# Side-chain substitutions in a minibinder against a Cytophagia protein

The target was a glyoxalase/fosfomycin resistance/dioxygenase domain-containing protein from Cytophagia.

Target sequence: MNNLVSIVEIPVTNNNRAVKFYESILDIEIQSIDMQGTEMGIFPSDGQSASVVLTKGEGYEPASSGVLVHLNGGEDLEPILKKVEQFGGEILLSKTLIDEENGYFALFLDSEGNRMGLHSKK

Starting binder sequence: SNMTPEERRKQIFLNMIEFVLETKREHLKKVFKRRLIAEGLSDEDAERAYEESLQRAKDIIRQRLFG

Here is the predicted structure of the unmutated complex.
Amino acid sequence: MNNLVSIVEIPVTNNNRAVKFYESILDIEIQSIDMQGTEMGIFPSDGQSASVVLTKGEGYEPASSGVLVHLNGGEDLEPILKKVEQFGGEILLSKTLIDEENGYFALFLDSEGNRMGLHSKK
Amino acid sequence: SNMTPEERRKQIFLNMIEFVLETKREHLKKVFKRRLIAEGLSDEDAERAYEESLQRAKDIIRQRLFG
Repeated sequence: MNNLVSIVEIPVTNNNRAVKFYESILDIEIQSIDMQGTEMGIFPSDGQSASVVLTKGEGYEPASSGVLVHLNGGEDLEPILKKVEQFGGEILLSKTLIDEENGYFALFLDSEGNRMGLHSKK
Repeated sequence: SNMTPEERRKQIFLNMIEFVLETKREHLKKVFKRRLIAEGLSDEDAERAYEESLQRAKDIIRQRLFG
């Protein structure tokens, strides 16, 4: 098994704002769940990848440092990155070549202030 | 099962949601019950309320995905 990550939790302070941000930049539908004291937004999955979960609640503090998750930017991360500022985030590093074999990456702050990465092959 | 590709994608998503909820069960239950116990419910009644709320959440999600 090559999938060493089962669940990634992205801490949020406003679940509705975070859901709208990620739905808009990634063009996905997130399922919201409120379990009194914990609110979650669960990203869709193909069953092969880690589950990505937005979590609001005690112990979930957004951060611009520490663990850095690079989201899969699909074929080209640029269309995603261009939406970040429109929906309340901030671009930290624009689309940047790693090398021909490994493609491109970028860095942004999401609507909650979490530092996030994006990766694509083109 | 004899599901369409679209129905299969929705079932996969539902399974993953249930996996997340089950994985986080102890945390979700602890946080959920804390207020109820502070308000005077017994541990058993607070746990029953949690399980009922969890089941309602799963039912709502299934309805959203499958209609």

All structures and binding outcomes described here came from a structure prediction model, and none was measured.

## Helix 1 along the target's loops and strands

The first mutant combined L21I, L28V, V31M and F32I in binder helix 1 and was predicted to be deleterious. In the starting design, L21 lay against target I33, L28 against target T38 and M40, V31 against target G37, and F32 against target Q36. The mutant could not be placed reliably on the target. Since all four side chains remained hydrophobic, shape probably mattered somewhere in this group. The starting sequence remained the working design.

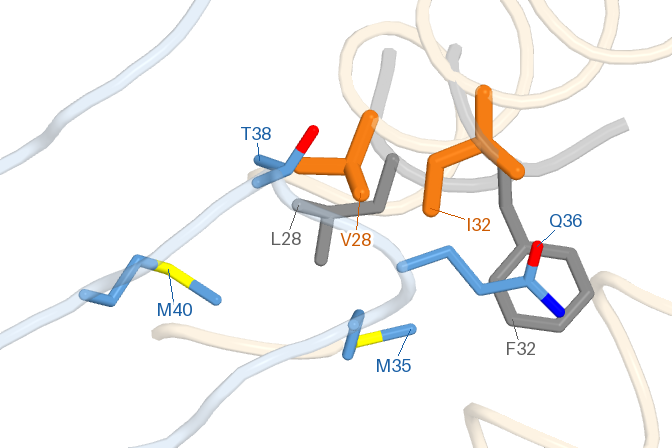
Binder substitutions F32I and L28V near target M35, Q36, T38 and M40, with old side chains in gray, new ones in orange and target residues in blue. Dashes in these pictures mark polar contacts in a single prediction; the description keeps to bonds found in a majority of the models.

I17L, earlier in the same helix, was predicted to be neutral and was not kept. Isoleucine had touched target strand residues Q31 and I42, whereas leucine reached only I42. Other contacts shifted in both directions: binder H27 met target Y60, for example, while binder R64 lost its hydrogen bond to the backbone of target S32. These small changes may have offset one another.

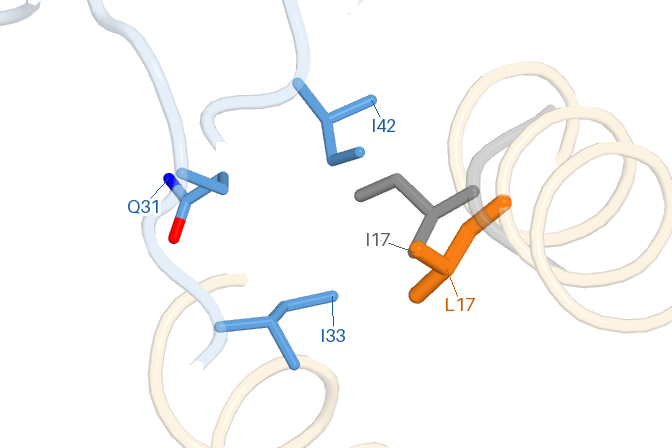
Binder substitution I17L beside target Q31, I33 and I42.

M16N, also in helix 1, produced a large predicted gain. Methionine had rested against target S45 and S51. Asparagine preserved the S45 contact and formed a hydrogen bond to S51, while binder F13 gained contact with target I42. A compact amide probably suited these small, hydroxyl-bearing serines better than a long nonpolar chain did. The mutant became the working design.

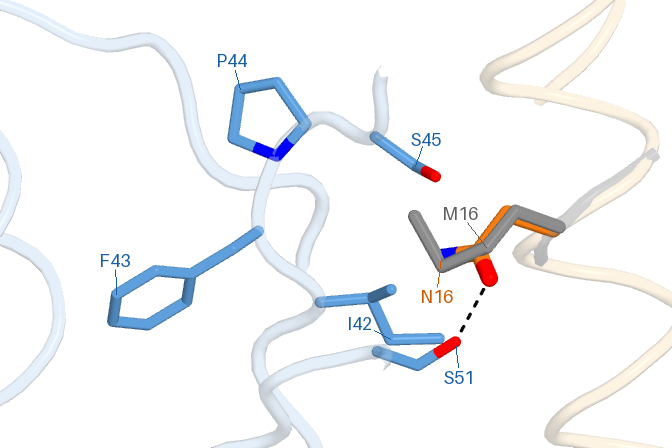
Binder substitution M16N with target I42, F43, P44, S45 and S51.

## Around the target's M35 loop

Combining L28W, V31S, F32H and R34K in helix 1 gave a large predicted loss, and the mutant was set aside. Binder L28, V31 and F32 had covered the target surface formed by M35, Q36, G37, T38 and M40, and R34 had made a salt bridge with target E58. No dependable binding arrangement emerged afterward. Crowding by tryptophan or the loss of nonpolar surface could have contributed, but the effects could not be separated.

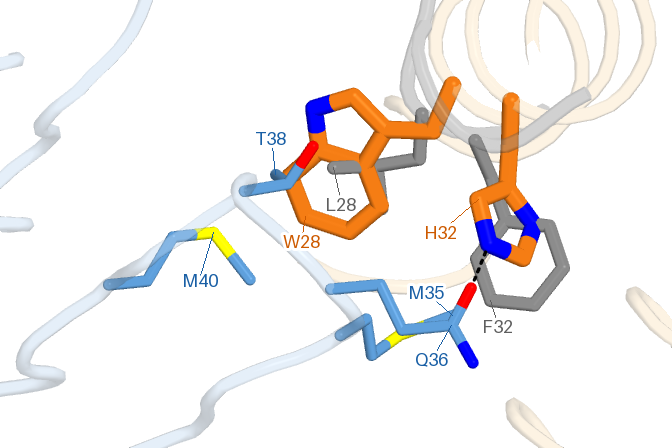
Binder substitutions L28W and F32H near target M35, Q36, T38 and M40.

In binder helix 2, S53L was predicted to be beneficial. Serine had only grazed target M35, whereas leucine settled against both M35 and Q36. Binder L21 and L28 also gained contact with that methionine. The larger hydrophobic side chain appeared to help both helices enclose the target's nonpolar loop residue. S53L joined M16N in the working design.

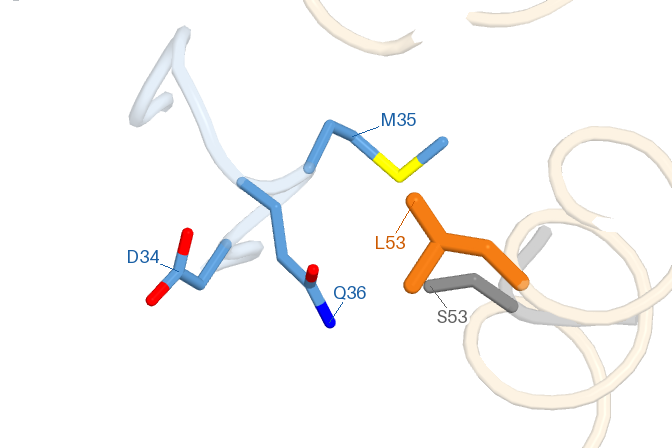
Binder substitution S53L beside target D34, M35 and Q36.

## Charged and aromatic contacts across the interface

L21V, K24Y and H27Y in helix 1, together with R64Q in helix 2, were predicted to be strongly deleterious. Binder L21 had contacted target M35, and H27 had lightly brushed target T38, E58 and Y60. Binder K24 had lain against target M40, formed a salt bridge with E9 and hydrogen-bonded to Y60, while R64 had bonded to target Q31 and the S32 backbone. The mutant's position on the target was uncertain. Tyrosine could not supply the positive charge of K24, which offered one possible explanation among several. None of the substitutions was retained.

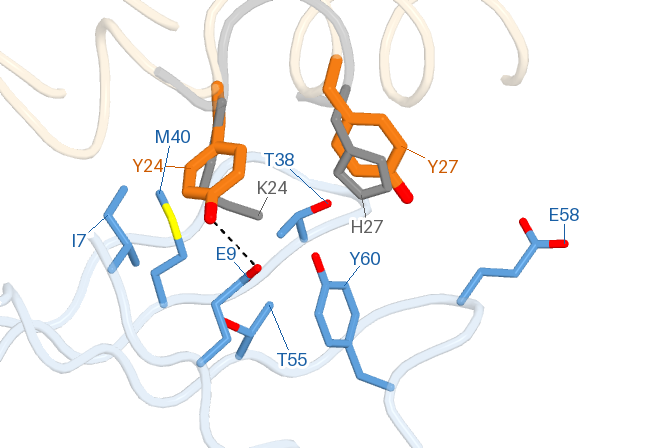
Binder substitutions K24Y and H27Y among target E9, T38, M40, E58 and Y60.

The next mutant carried F13Y and R35K in helix 1 and A57L and L65K in helix 2, and it showed a large predicted loss. F13 had contacted target Q31, I42, F43 and P44, but Y13 kept only Q31. K35 skimmed target Q36 as arginine had, L57 pressed more closely than alanine on target I33 and M35, and K65 gave up a marginal contact with target Q31.

Elsewhere, binder N16 gained a hydrogen bond to the target F43 backbone and F19 reached target S51, but L54 left target M35 and R64 lost its bond to target S32. The rearrangement was too widespread to assign to one substitution, and the working design stayed as it was.

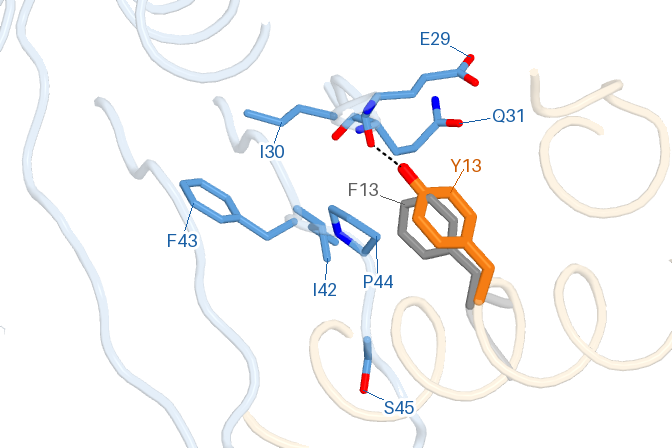
Binder substitution F13Y with target E29, Q31, I42, F43 and P44.

F19L, L28D, F32E and R34E, all in helix 1, were predicted to be highly deleterious and were discarded. Previously, F19 had contacted target I7, L28 target M35, T38 and M40, and F32 target Q36, while R34 had paired with target E58. The mutant yielded no trustworthy complex. Plausible costs included putting an aspartate beside two methionines and turning a salt bridge into a repulsion between glutamates.

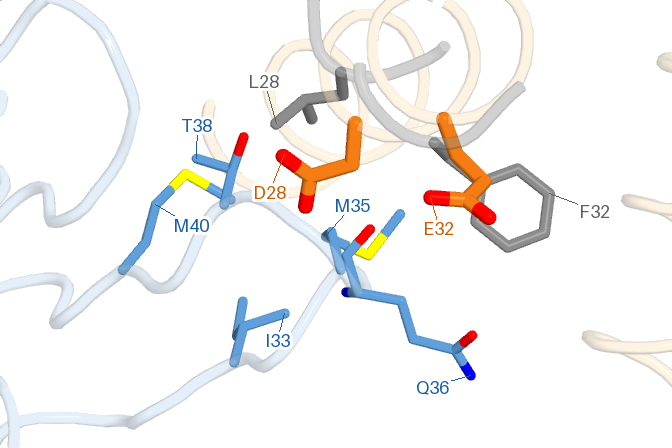
Binder substitutions L28D and F32E near target I33, M35, Q36, T38 and M40, with the mutant superimposed on the earlier design's pose.

## The serine patch

N16H in helix 1 led to a predicted loss. Like asparagine, histidine touched target S45 and hydrogen-bonded to target S51, and it also lay against the latter serine. The contacts therefore did not explain the result, although the ring may have fitted less comfortably than the smaller amide. Asparagine stayed in the working design.

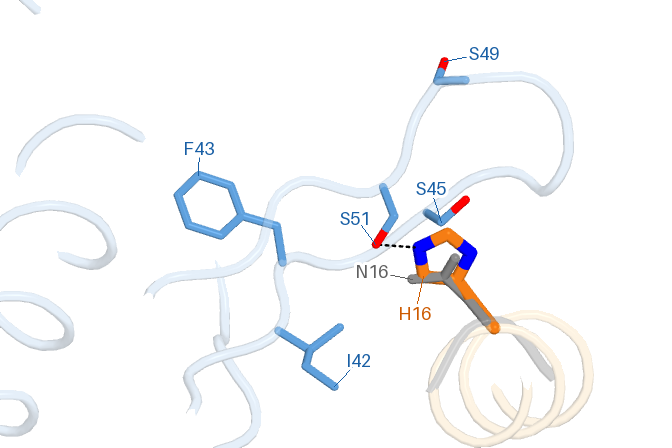
Binder substitution N16H beside target I42, F43, S45, S49 and S51.

## The nonpolar face of helix 2

I61V was predicted to be neutral. Valine, though shorter by a carbon, maintained the contact that isoleucine had made with target strand residue I33. Either branched hydrophobic side chain seemed adequate here, and I61 was retained.

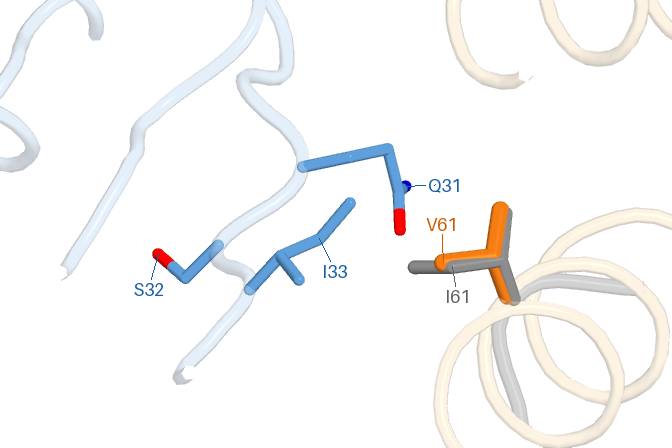
Binder substitution I61V opposite target Q31, S32 and I33.

Y50F left predicted binding about the same and was not adopted on its own. Both rings rested against target M35, although binder L21 lost its contact with that residue in the mutant. The tyrosine hydroxyl apparently added little to an interaction between an aromatic ring and a methionine.

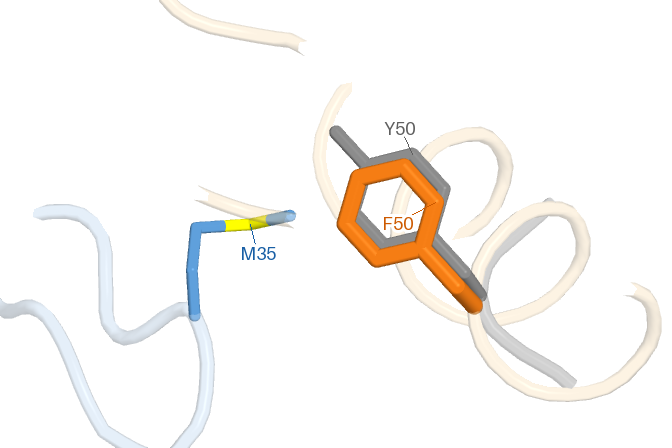
Binder substitution Y50F next to target M35.

## The target surface around Q31 and I42

F13Y, F19S and V31A in helix 1, combined with A57L in helix 2, were predicted to be neutral. This time Y13 preserved the ring contacts with target Q31, I42, F43 and P44 and added hydrogen bonds to the target backbone at E29, Q31 and I42. S19 lost phenylalanine's contact with target I7, A31 still met target G37, and L57 made fuller contact with target M35.

Binder L65 also reached target Q31, but L21 and L54 withdrew from target M35, and R64 lost its bond to target Q31. Gains and losses may have balanced, and the mutant was not kept. It did show that F13Y and A57L could be tolerated together, suggesting that their earlier predicted loss depended on the accompanying R35K or L65K.

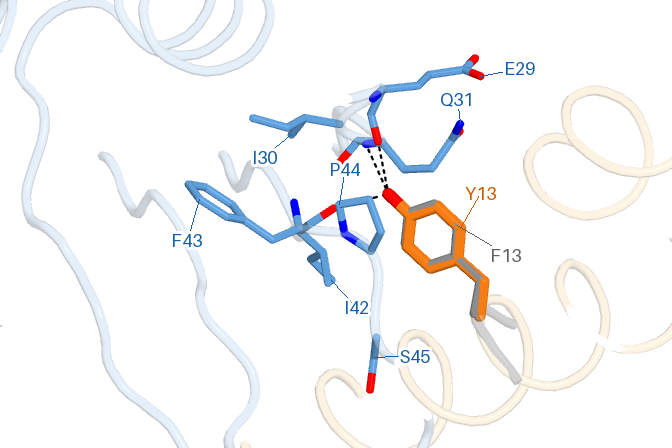
Binder substitution F13Y among target E29, I30, Q31, I42, F43 and P44.

A mutant with F13Y, I17V and L36K in helix 1 and Y50F in helix 2 gave a predicted gain. Y13 again kept phenylalanine's contacts while bonding to the backbone of target E29, Q31 and I42. V17 held target I42 but no longer reached Q31. K36 hydrogen-bonded to target Q36, where leucine had made no consistent contact, and F50 stayed against target M35 as binder L21 lost touch with it.

The new hydrogen bonds from Y13 and K36 were plausible contributors, particularly as Y50F alone had been neutral, but neither substitution was isolated. All four entered the working design.

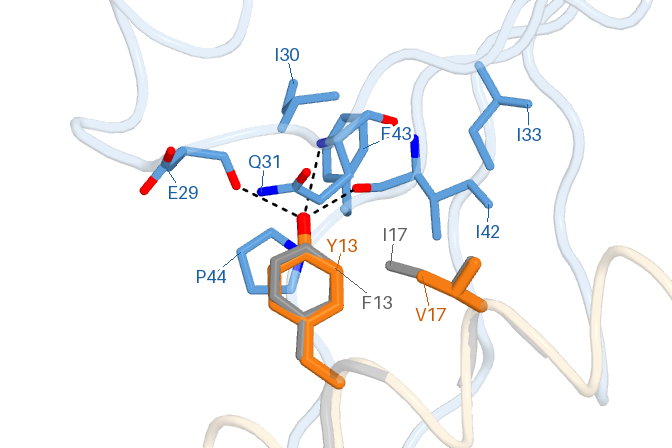
Binder substitutions F13Y and I17V with target E29, Q31, I33, I42, F43 and P44.

## The target strand bearing I7 and E9

N16Y, V20F and H27N in helix 1, with R64A in helix 2, brought a large predicted loss. Y16 still touched target S51 but hydrogen-bonded to the target S6 backbone instead. V20 had contacted target I42 and V53, whereas F20 met I7, M40 and V53. N27 lost histidine's faint contacts, and A64 lost the bond to target S32.

In addition, binder Y13 separated from target I42, and both F19 and T23 from target I7. The two new rings may have prevented helix 1 from seating properly, though the other substitutions could also have mattered. The mutant was dropped.

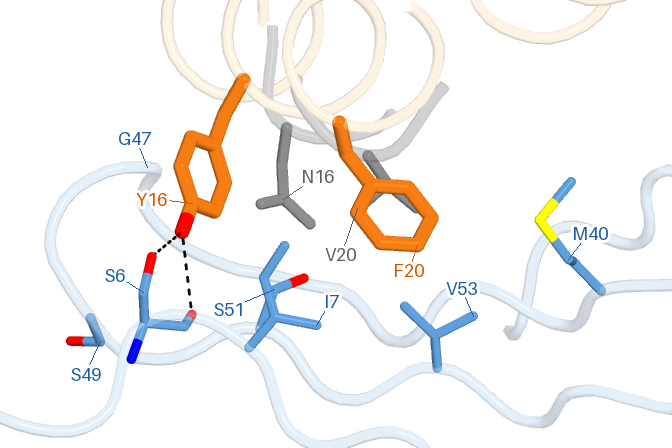
Binder substitutions V20F and N16Y near target S6, I7, M40, S51 and V53.

V20I produced no appreciable predicted change. Isoleucine retained valine's contacts with target I42 and V53 and extended to target I7 and S51. This largely hydrophobic strand surface seemed to have room for an extra carbon without rewarding it, so the working design kept valine.

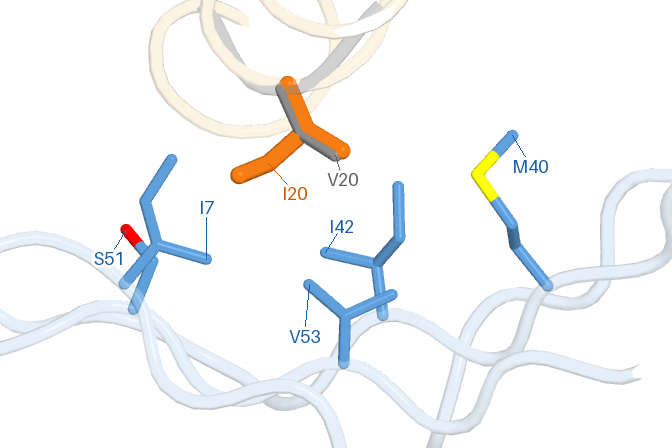
Binder substitution V20I against target I7, M40, I42, S51 and V53.

I12N, K24N and F32Q in helix 1, plus R64N in helix 2, were predicted to be strongly deleterious and were not carried forward. N12 stayed against target D46 and bonded to its backbone. Q32 stayed against target Q36 and bonded to it, while binder K36 lost its own bond there. N64 bonded to target Q31 in place of the S32 backbone.

N24 made only glancing contact with target E9, M40 and Y60, having lost lysine's salt bridge and hydrogen bond. The added polar contacts apparently could not make up for what was removed. Both mutants that replaced K24 showed large predicted losses, but both also replaced R64, so neither residue could be singled out.

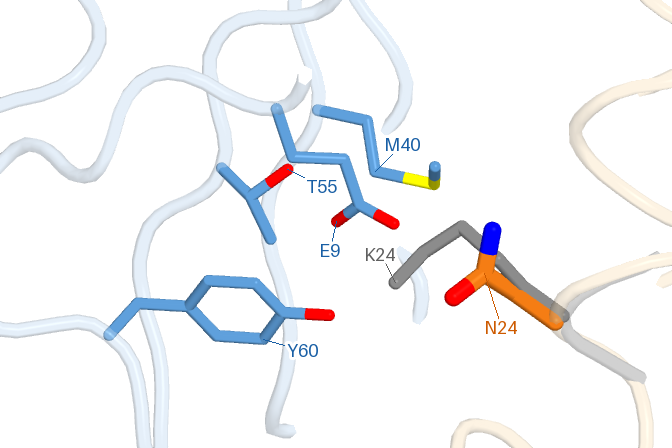
Binder substitution K24N with target E9, M40, T55 and Y60.

## The target loop from F43 to G47

Y13I in helix 1 was predicted to be neutral. Isoleucine gave up tyrosine's backbone hydrogen bonds and ring contacts, merely brushing target Q31 and S45. Binder V17 gained contact with target Q31, while R64 lost its bond to target S32. These contacts did not account for the unchanged outcome, which cautioned against crediting the earlier gain to tyrosine alone. Y13 remained in place.

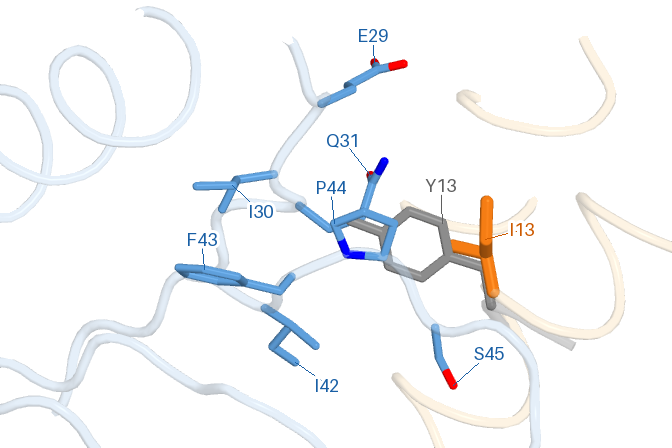
Binder substitution Y13I near target E29, Q31, I42, F43, P44 and S45.

At the neighboring position, I12R gave neither a predicted gain nor a loss and was not adopted. Isoleucine had rested against target D46, whereas arginine only skirted target S45, D46 and G47. No salt bridge appeared despite the opposite charges, and the original contact seemed dispensable.

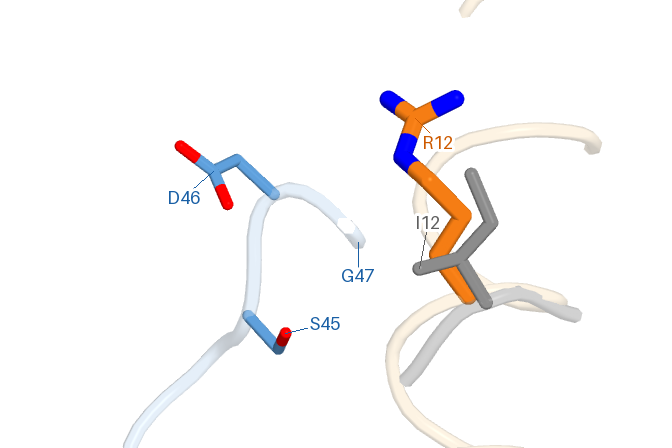
Binder substitution I12R beside target S45, D46 and G47.

## The interface as a whole

The best design of the series carried F13Y, M16N, I17V, L36K, Y50F and S53L. It showed a large predicted gain over the starting design, and its interface was modelled with confidence.

Final binder sequence: SNMTPEERRKQIYLNNVEFVLETKREHLKKVFKRRKIAEGLSDEDAERAFEELLQRAKDIIRQRLFG

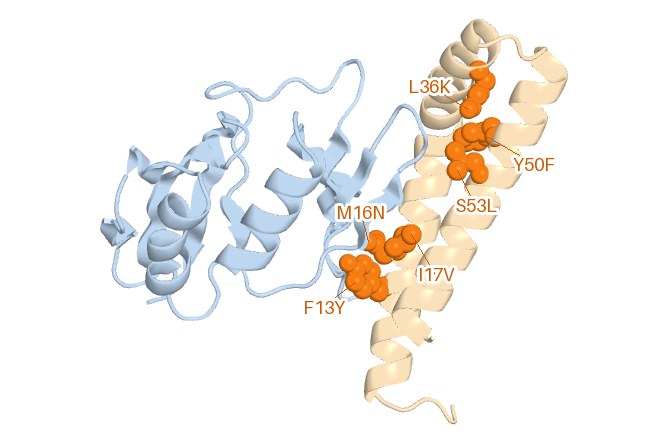
The whole final complex, with the target in pale blue, the binder in pale orange and side chains that differ from the start as orange spheres.

The predictions most clearly favored two features, each supported by a single substitution. One was a compact hydrogen-bonding side chain at binder position 16, facing target S45 and S51, where asparagine outperformed methionine and histidine. The other was a hydrophobic leucine at position 53, which joined binder L28, F50 and L54 around target M35.

Evidence from combined substitutions was less specific. It favored keeping nonpolar side chains at binder positions 21, 28 and 32, positive charges at 24 and 34 opposite target E9 and E58, and arginine at 64 near the target S32 backbone. Binder Y13, V17, K36 and F50 were favored as a group. Modest aliphatic side chains sufficed at 17, 20 and 61, while positions 12 and 13 tolerated quite different residues.

The predictions disfavored combinations that put bulky rings at binder positions 16 and 20, removed the charges at 24 and 64, or reshaped the nonpolar face against the target's M35 loop at 28 and 32, whether with acidic residues or with other hydrophobic ones.